# A nanobody at the helix and strands of an iron-sulfur cluster assembly protein

The target, an iron-sulfur cluster assembly accessory protein from Cyanobacteriota: MTVRLSPTAAREIERQRTVRDRPNSLVHLSVRTGGCSGLYYVMDLVDTAAEGDRICYSGNLTIAIDASSTSYLENLALDYGEDLMGGSFRFQNPQAIQHCSCGHSFKTASD

The starting binder, a nanobody of 125 residues: QVQLVESGGGLVQAGGSLRLACIASGRTSGIYAMAWFRQAPGKEREFVAAINWDFGGTYYGESVKGRFTISRDNAKNTVYLQMNRLKPEDTAVYFCAADLALFSAFSFPESYDFWGQGTQVTVSS

Here is the predicted structure of the unmutated complex.
Amino acid sequence: MTVRLSPTAAREIERQRTVRDRPNSLVHLSVRTGGCSGLYYVMDLVDTAAEGDRICYSGNLTIAIDASSTSYLENLALDYGEDLMGGSFRFQNPQAIQHCSCGHSFKTASD
Amino acid sequence: QVQLVESGGGLVQAGGSLRLACIASGRTSGIYAMAWFRQAPGKEREFVAAINWDFGGTYYGESVKGRFTISRDNAKNTVYLQMNRLKPEDTAVYFCAADLALFSAFSFPESYDFWGQGTQVTVSS
């Protein structure tokens, strides 16, 4: 299980940890059902990993991946940059065959 | 840690307008989005509108597009909902919500960490 952050994504996450006064927090990634493509990404800061989370490291950041979401997020590369809607995270997800135009939701071949 | 207080609700005749306000206080740094939801008696909670806090992008539920406008005043930590051409079906308690995720969808109530107590909007025929 490997999730990678670009330098810009890691920098933005560190900025958010500072802004929110959560310097020891982990990045939590999960996938929920819903949205225009059936699945959508959720990314939060959490203080501790949940039981069963898969742990990845990218630079100084710890990434906890929800146990039920691991198959949807295999080899995800997370980027950050400005787009037409302003700054946002971008999910470069090999498991996704289609993203909604907003980038928040996606489909996989098995879904 | 974030407190949300709604105001501006009331009784209005069909075709009329109201402007709701929601003031955020407490630890408001890191707000990703703010939104309005509504709940009428006997119905499920419905997404009304959301605004991305930093960039101002707006999103609307299909039933209110073209009639309602969400806006923000970042200096006052306040979000507004301008409701025009009101219909009896708009009658509901309107809730303000704040989302502190790093990334999430705007239209799902599960995305929002903090909620106001709600303000009643009643539209009479």
């Amino acid at each position: 299980m490997t999730v990678r952050l670009s330098p810009t994504a890691a920098r933005e996450i560190e900025r958010q940890r500072t802004v929110r006064d959560r310097p020891n927090s982990l990045v939590h990634l999960s996938v929920r059902t819903g949205g225009c493509s059936g699945l959508y990404y959720v990314m939060d800061l959490v203080d501790t990993a949940a039981e069963g989370d898969r742990i990845c490291y990218s630079g100084n950041l710890t990434i906890a991946i929800d146990a039920s979401s691991t198959s949807y997020l295999e080899n995800l590369a997370l980027d950050y940059g400005e787009d037409l809607m302003g700054g946002s995270f971008r999910f470069q997800n090999p498991q996704a065959i289609q993203h909604c135009s907003c980038g928040h939701s996606f489909k996989t071949a098995s879904d | 840690q974030v407190q949300l207080v709604e105001s501006g609700g009331g009784l209005v005749q069909a075709g009329g307008s109201l402007r709701l306000a929601c003031i955020a206080s407490g630890r408001t740094s890191g707000i990703y989005a703010m939104a309005w939801f509504r709940q009428a008696p006997g119905k499920e909670r419905e997404f009304v509108a959301a605004i991305n806090w930093d960039f101002g992008g707006t999103y609307y539920g299909e039933s209110v597009k073209g009639r309602f406008t969400i806006s923000r005043d970042n200096a006052k930590n306040t979000v507004y909902l301008q409701m025009n051409r009101l219909k009896p079906e708009d009658t509901a308690v309107y809730f303000c919500a704040a989302d502190l995720a790093l990334f999430s969808a705007f239209s799902f109530p599960e995305s929002y960490d903090f909620w106001g107590q709600g303000t009643q909007v009643t539209v009479s025929s």

The site combined a helix, several strands and nearby loops. In the binder's CDR3, Leu102 and Phe103 formed backbone hydrogen bonds with the target's Met43, and their side chains nestled among its neighbours. CDR1 and the start of CDR3 met the target helix at Val19 and Arg20, while CDR2 lay against the target's Met85 and Gly86. Numbering is sequential along each chain, with no antibody scheme applied.

All structures and changes in binding described here were computed, not measured.

## The edges of the site

Step 1 changed the binder's Asp54 to Arg and Phe108 to Ile, and predicted affinity went up. Asp54 in CDR2 had lacked a steady partner, whereas arginine formed salt bridges with the target's Glu12 and Glu82, despite the like charge of its Arg15 nearby. In CDR3, Ile108 kept the contact with the target's Tyr40 but gave up Gly34 and Gly35. The charge pairing was a plausible cause, though neither edit was tested alone. This design became the current lead.

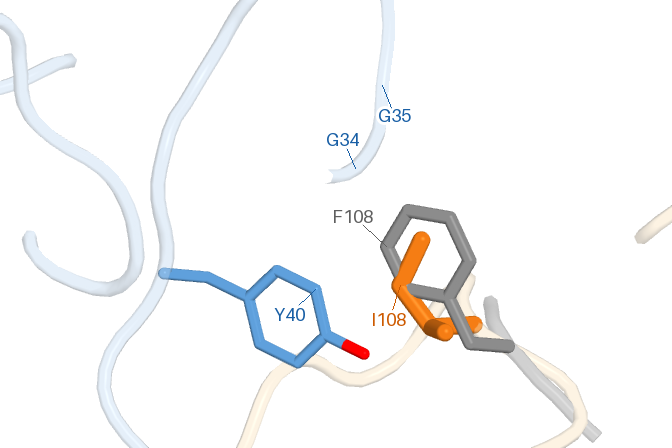
Phe108 to Ile beside the target's Gly34, Gly35 and Tyr40, with the old side chain gray, the new one orange and target residues blue. Dashes in these pictures mark polar contacts in a single prediction; some don't hold up in repeat predictions, and the text doesn't count them.

Step 2 changed the binder's Tyr59 to Leu and Leu100 to Ile, and the prediction was reduced binding. Leu59 gained a contact with the target's Met85, and Ile100 kept the backbone hydrogen bond to the target's Arg20. These contacts did not explain the decline, and both edits were dropped.

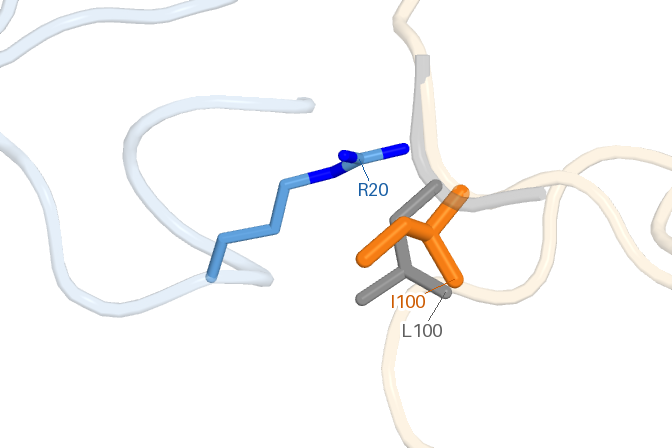
Leu100 to Ile near the target's Arg20.

For step 3, the binder's Gly30 to Lys and Arg54 to Leu, the computed verdict was a large loss. The complex could no longer be modelled with confidence. Leucine could not have kept arginine's salt bridges, and lysine put a positive charge where glycine had bonded to the target's Arg20, so either edit might have contributed.

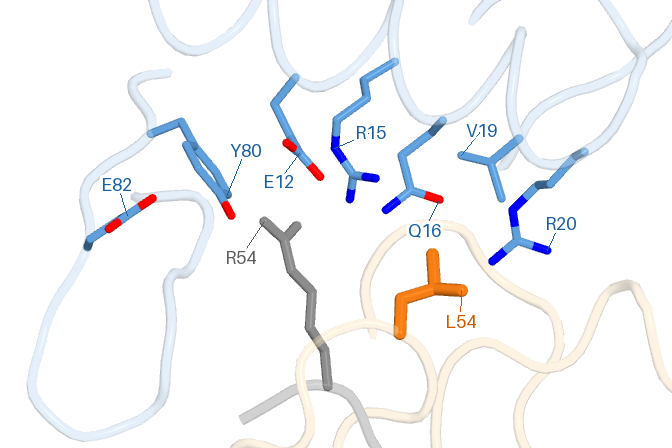
Arg54 to Leu among the target's Glu12, Arg15 and Glu82.

Step 4 changed the binder's Phe55 to Leu, and predicted binding was, in a word, worse. The ring had rested on the target's Glu82, Gly86 and Gly87, while leucine reached only Gly87. Glycines leave the backbone exposed, and a flat ring probably covered that surface better than a branched chain.

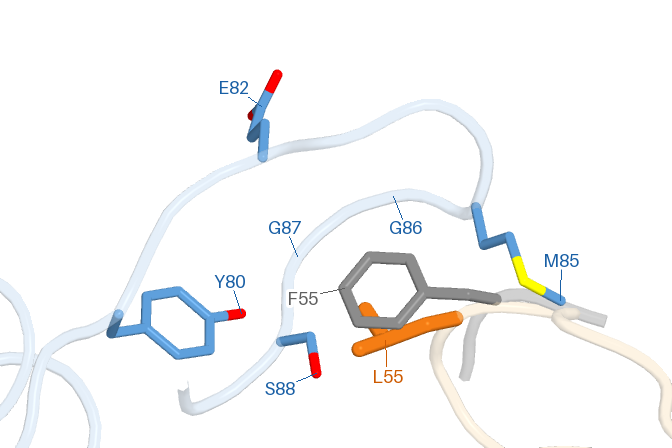
Phe55 to Leu over the target's Glu82, Gly86 and Gly87.

## Beside the target's Tyr40 and Gly86

With step 5, the binder's Ala105 to Pro, predicted affinity rose. Alanine had touched only the target's Tyr40, but proline lay against its His104 as well. The compact ring probably fitted well between these aromatic side chains, and may also have steadied CDR3 by restricting its backbone. The edit joined the current lead.

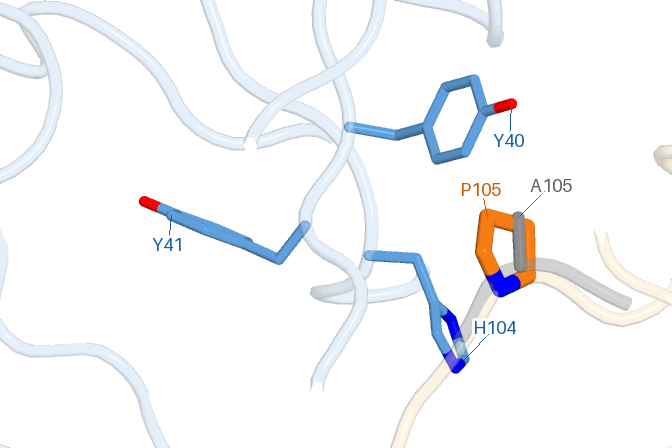
Ala105 to Pro beside the target's Tyr40 and His104.

Step 6 changed the binder's Arg54 to His and Pro105 to Leu, and binding was predicted to fall sharply. No reliable arrangement of the two proteins emerged. Histidine is shorter than arginine and mostly uncharged, and leucine lacks proline's constraint, but their effects could not be separated.

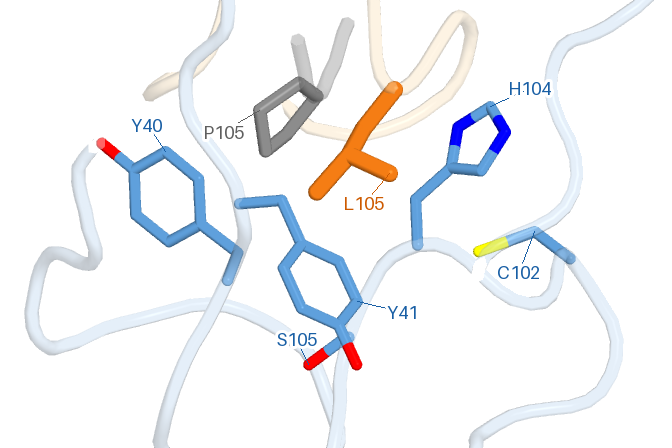
Pro105 to Leu near the target's Tyr40 and His104.

For step 7, the binder's Phe55 to Ser and Leu100 to Thr, the modelled verdict was a loss. Serine hydrogen-bonded to the backbone of the target's Met85 and still touched Gly86, but no longer Gly87. Thr100 kept its backbone bond to the target's Arg20. The binder's Arg54 also lost its salt bridge to the target's Glu82, which suggested that the cost extended beyond the edited residues.

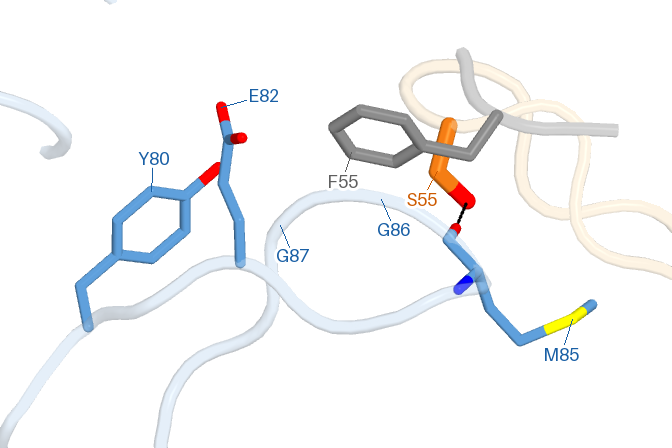
Phe55 to Ser beside the target's Met85, Gly86 and Gly87.

Step 8, the binder's Phe55 to Arg, came out worse in the prediction. Arginine stayed on the target's Gly86 and Gly87, adding a salt bridge to Asp83 and a hydrogen bond to the Gly86 backbone. Yet the binder's Arg54 again let go of the target's Glu82. The new polar contacts apparently did not repay the loss of that pairing and of the ring.

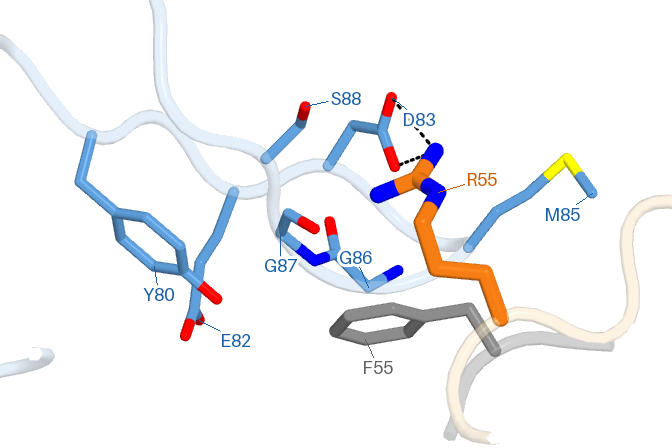
Phe55 to Arg near the target's Glu82, Asp83, Gly86 and Gly87.

## CDR1 and the centre of CDR3

After step 9, the binder's Gly30 to Asp, predicted affinity was essentially flat. Aspartate kept the backbone hydrogen bond to the target's Arg20 and also leaned against that residue. The binder's Arg27 gained a bond to the target backbone at Arg20, while the binder's Ser29 lost its own at Val19. The changes seemed to cancel, and the current lead kept glycine.

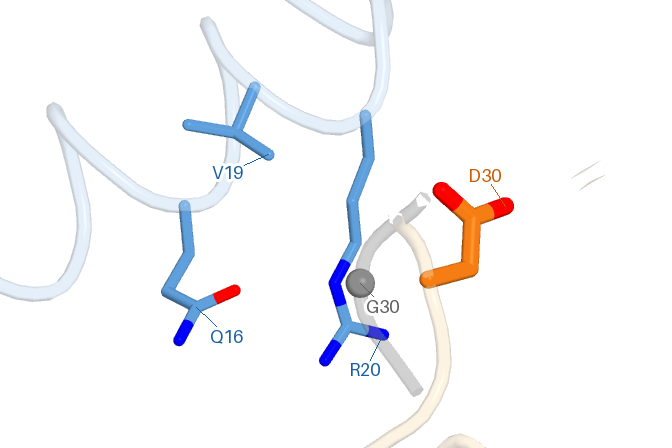
Gly30 to Asp beside the target's Val19 and Arg20.

Step 10 changed the binder's Phe103 to Tyr and Phe106 to Leu, and the predicted call was greatly reduced binding. Tyrosine stayed against the target's Tyr41, Met43, Phe89 and Phe91, and gained a hydrogen bond to the backbone of the target's Gly103. However, neither new residue kept its predecessor's contact with the target's His104, and the binder's Ser104 lost its backbone bond to it too. Releasing that histidine was a likely cause, though it could not be assigned to one edit.

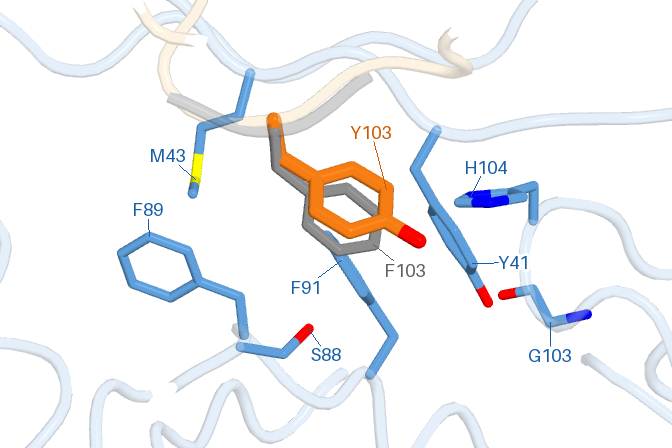
Phe103 to Tyr among the target's Tyr41, Met43, Phe89, Phe91, Gly103 and His104.

For step 11, the binder's Arg27 to Glu, the computed verdict was neutral. Neither side chain held a steady contact with the target in this comparison, which probably explained why reversing a charge in CDR1 mattered so little. Arginine was retained.

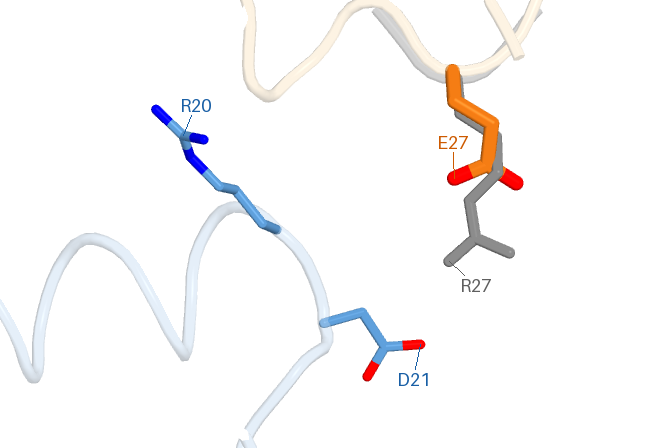
Arg27 to Glu near the target's Arg20 and Asp21.

Step 12 changed the binder's Pro105 to Ile, and the predicted result was worse. Isoleucine still touched the target's Tyr40 and His104, and contacts appeared from the binder's Arg54 and Ile108 to the target's Arg15 and Gly34, respectively. The contacts alone gave no reason for the decline, which pointed toward proline's shape or rigidity as its advantage.

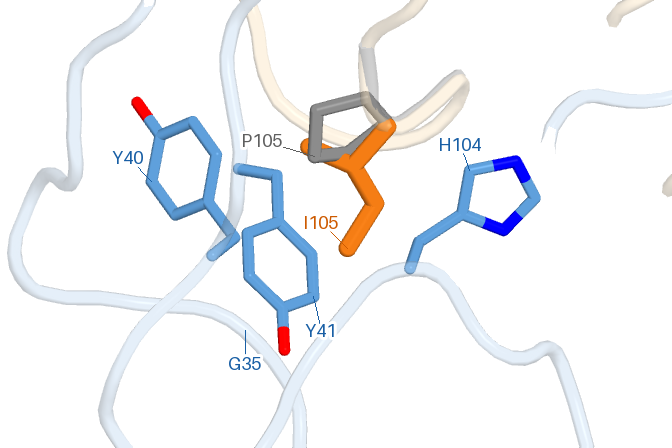
Pro105 to Ile beside the target's Tyr40 and His104.

With step 13, the binder's Leu102 to Phe and Phe106 to Pro, predicted affinity dropped steeply. The binder's placement became too uncertain to read contacts. Leu102 had fitted among the target's Gln16, Met43, Asp44 and Leu45, where a ring may have been too bulky. Proline, meanwhile, removed the aromatic group that had rested on the target's His104.

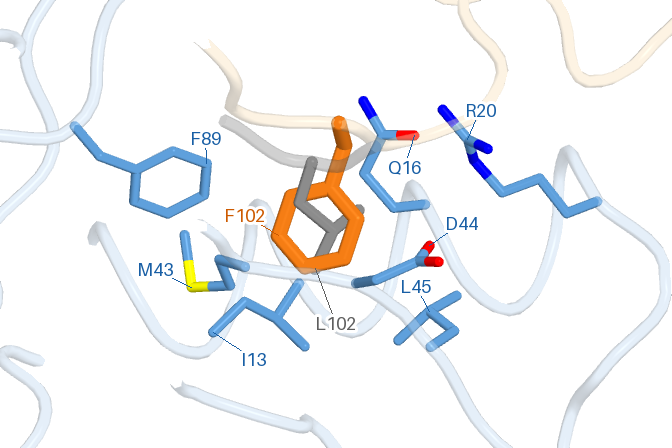
Leu102 to Phe among the target's Gln16, Met43, Asp44 and Leu45.

Step 14 changed the binder's Arg54 to Gln and Leu102 to Met, and much weaker binding was predicted. Methionine kept leucine's contacts and extended to the target's Ile13 and Val27. Glutamine, however, lost both salt bridges and only grazed the target's Arg15 and Gln16, and the binder's Ser29 released the target's Val19. The lost charge pairing was a reasonable suspect, leaving methionine's own effect unknown.

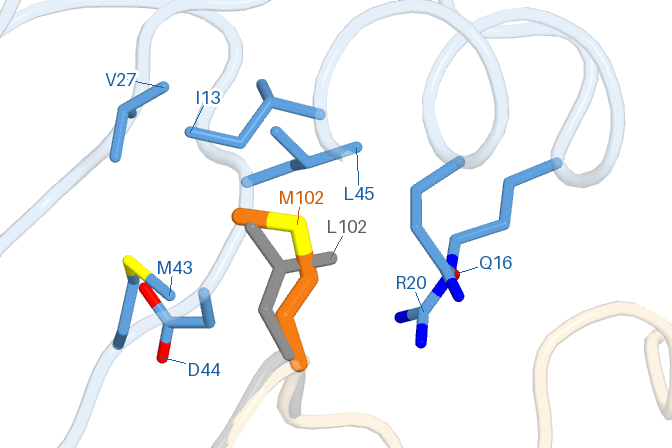
Leu102 to Met near the target's Ile13, Gln16, Val27, Met43 and Leu45.

## The flanks of the central strand

For step 15, the binder's Arg54 to Lys, the predicted verdict was a loss. Lysine bridged to neither Glu12 nor Glu82 of the target, yet remained near its positive Arg15. This single edit suggested that charge was not enough, and that arginine's longer reach and broad guanidinium group were needed to engage the glutamates.

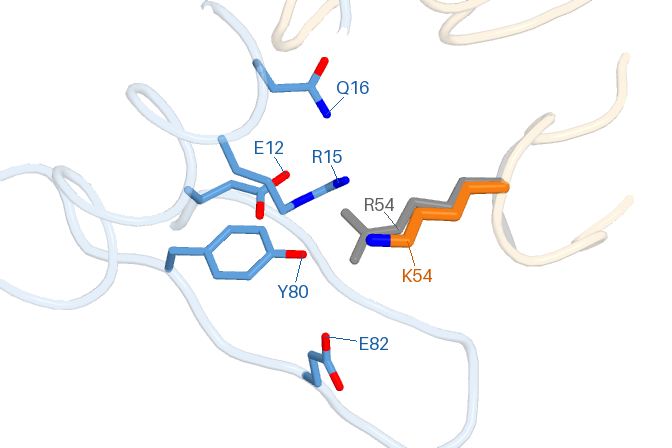
Arg54 to Lys among the target's Glu12, Arg15 and Glu82.

Step 16 changed the binder's Gly30 to Met and Phe106 to Lys, and modelled binding was far worse. Methionine kept the backbone bond to the target's Arg20 and added packing there, but the binder's Ser29 lost its bond to the target's Val19. Lysine replaced ring packing on the target's His104 with a hydrogen bond. Since aspartate had caused a similar CDR1 shift at little cost, suspicion fell on the loss of Phe106, without proof.

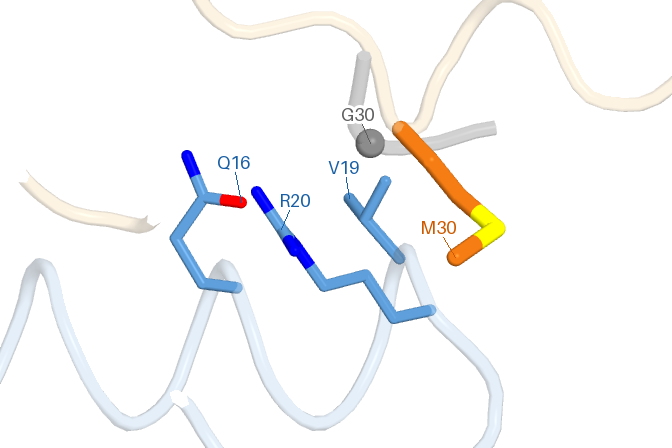
Gly30 to Met beside the target's Val19 and Arg20.

Step 17 tried the binder's Phe55 to Leu again, now with Pro105 present, and predicted affinity went down. This time both side chains touched the target's Gly86 and Gly87. The partners therefore did not explain the difference, though a better fit of the flat ring remained plausible.

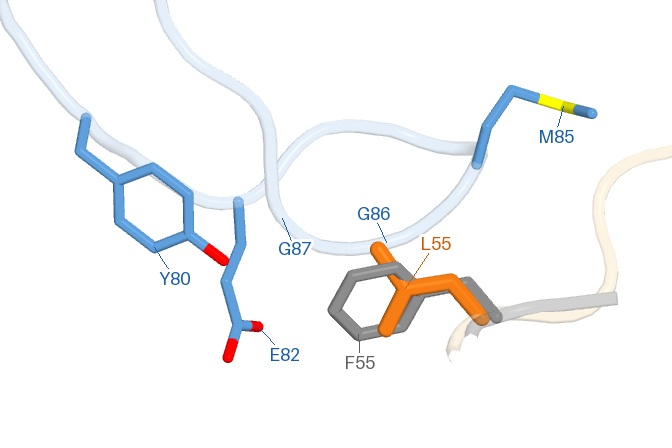
Phe55 to Leu over the target's Gly86 and Gly87.

Step 18 changed the binder's Ser104 to Ala and Ser111 to Val, and the prediction was enhanced binding. Alanine lost serine's contact with the target's Val42 but kept the backbone bond to the target's His104, which needed no hydroxyl. Ser111 had lacked a steady partner, whereas valine joined the binder's Pro105 and Ile108 against the target's Tyr40. That added nonpolar cover may have helped, although the edits were only tested together. Both entered the current lead.

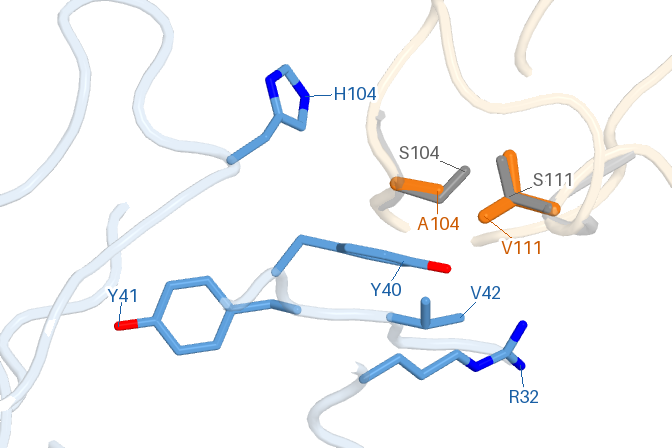
Ser104 to Ala and Ser111 to Val near the target's Tyr40, Val42 and His104.

## The whole interface

The best design overall came from step 18 and carried Asp54 to Arg, Ser104 to Ala, Ala105 to Pro, Phe108 to Ile and Ser111 to Val. Its interface was modelled with confidence, and its predicted binding was far better than that of the starting nanobody.

Its sequence was: QVQLVESGGGLVQAGGSLRLACIASGRTSGIYAMAWFRQAPGKEREFVAAINWRFGGTYYGESVKGRFTISRDNAKNTVYLQMNRLKPEDTAVYFCAADLALFAPFSIPEVYDFWGQGTQVTVSS

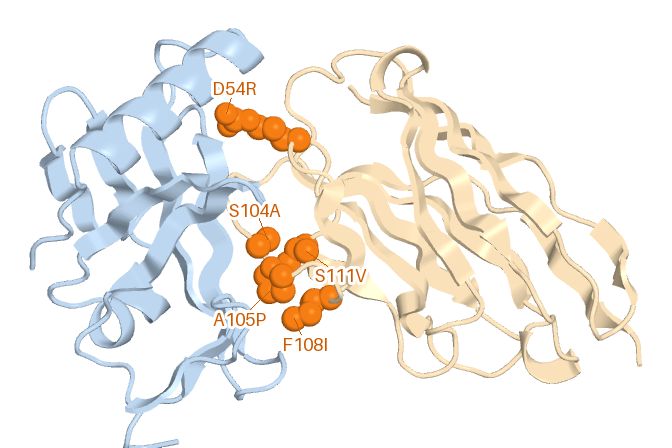
The final complex, with the target pale blue, the binder pale orange and side chains differing from the start shown as orange spheres.

The predictions favored a binder whose Leu102 and Phe103 paired with the target backbone at Met43 and filled the largely hydrophobic surface around it. The binder's Phe106 belonged against the target's His104, although edits at these three binder positions were never tested singly. Around the target's Tyr40, the preferred binder had proline at 105, accompanied by the aliphatic Ile108 and Val111.

In CDR2, the predictions favored arginine at 54 to span the target's Glu12 and Glu82, and phenylalanine at 55 to cover its Gly86 and Gly87. The target's Arg20 was held largely through backbone bonds, and nearby CDR1 tolerated an acidic residue at 27 or 30. The changes to avoid were replacing Arg54, even with lysine, exchanging Pro105 for a branched chain, and trading the rings at 55 or 106 for aliphatic or polar groups, even when these added a hydrogen bond or salt bridge.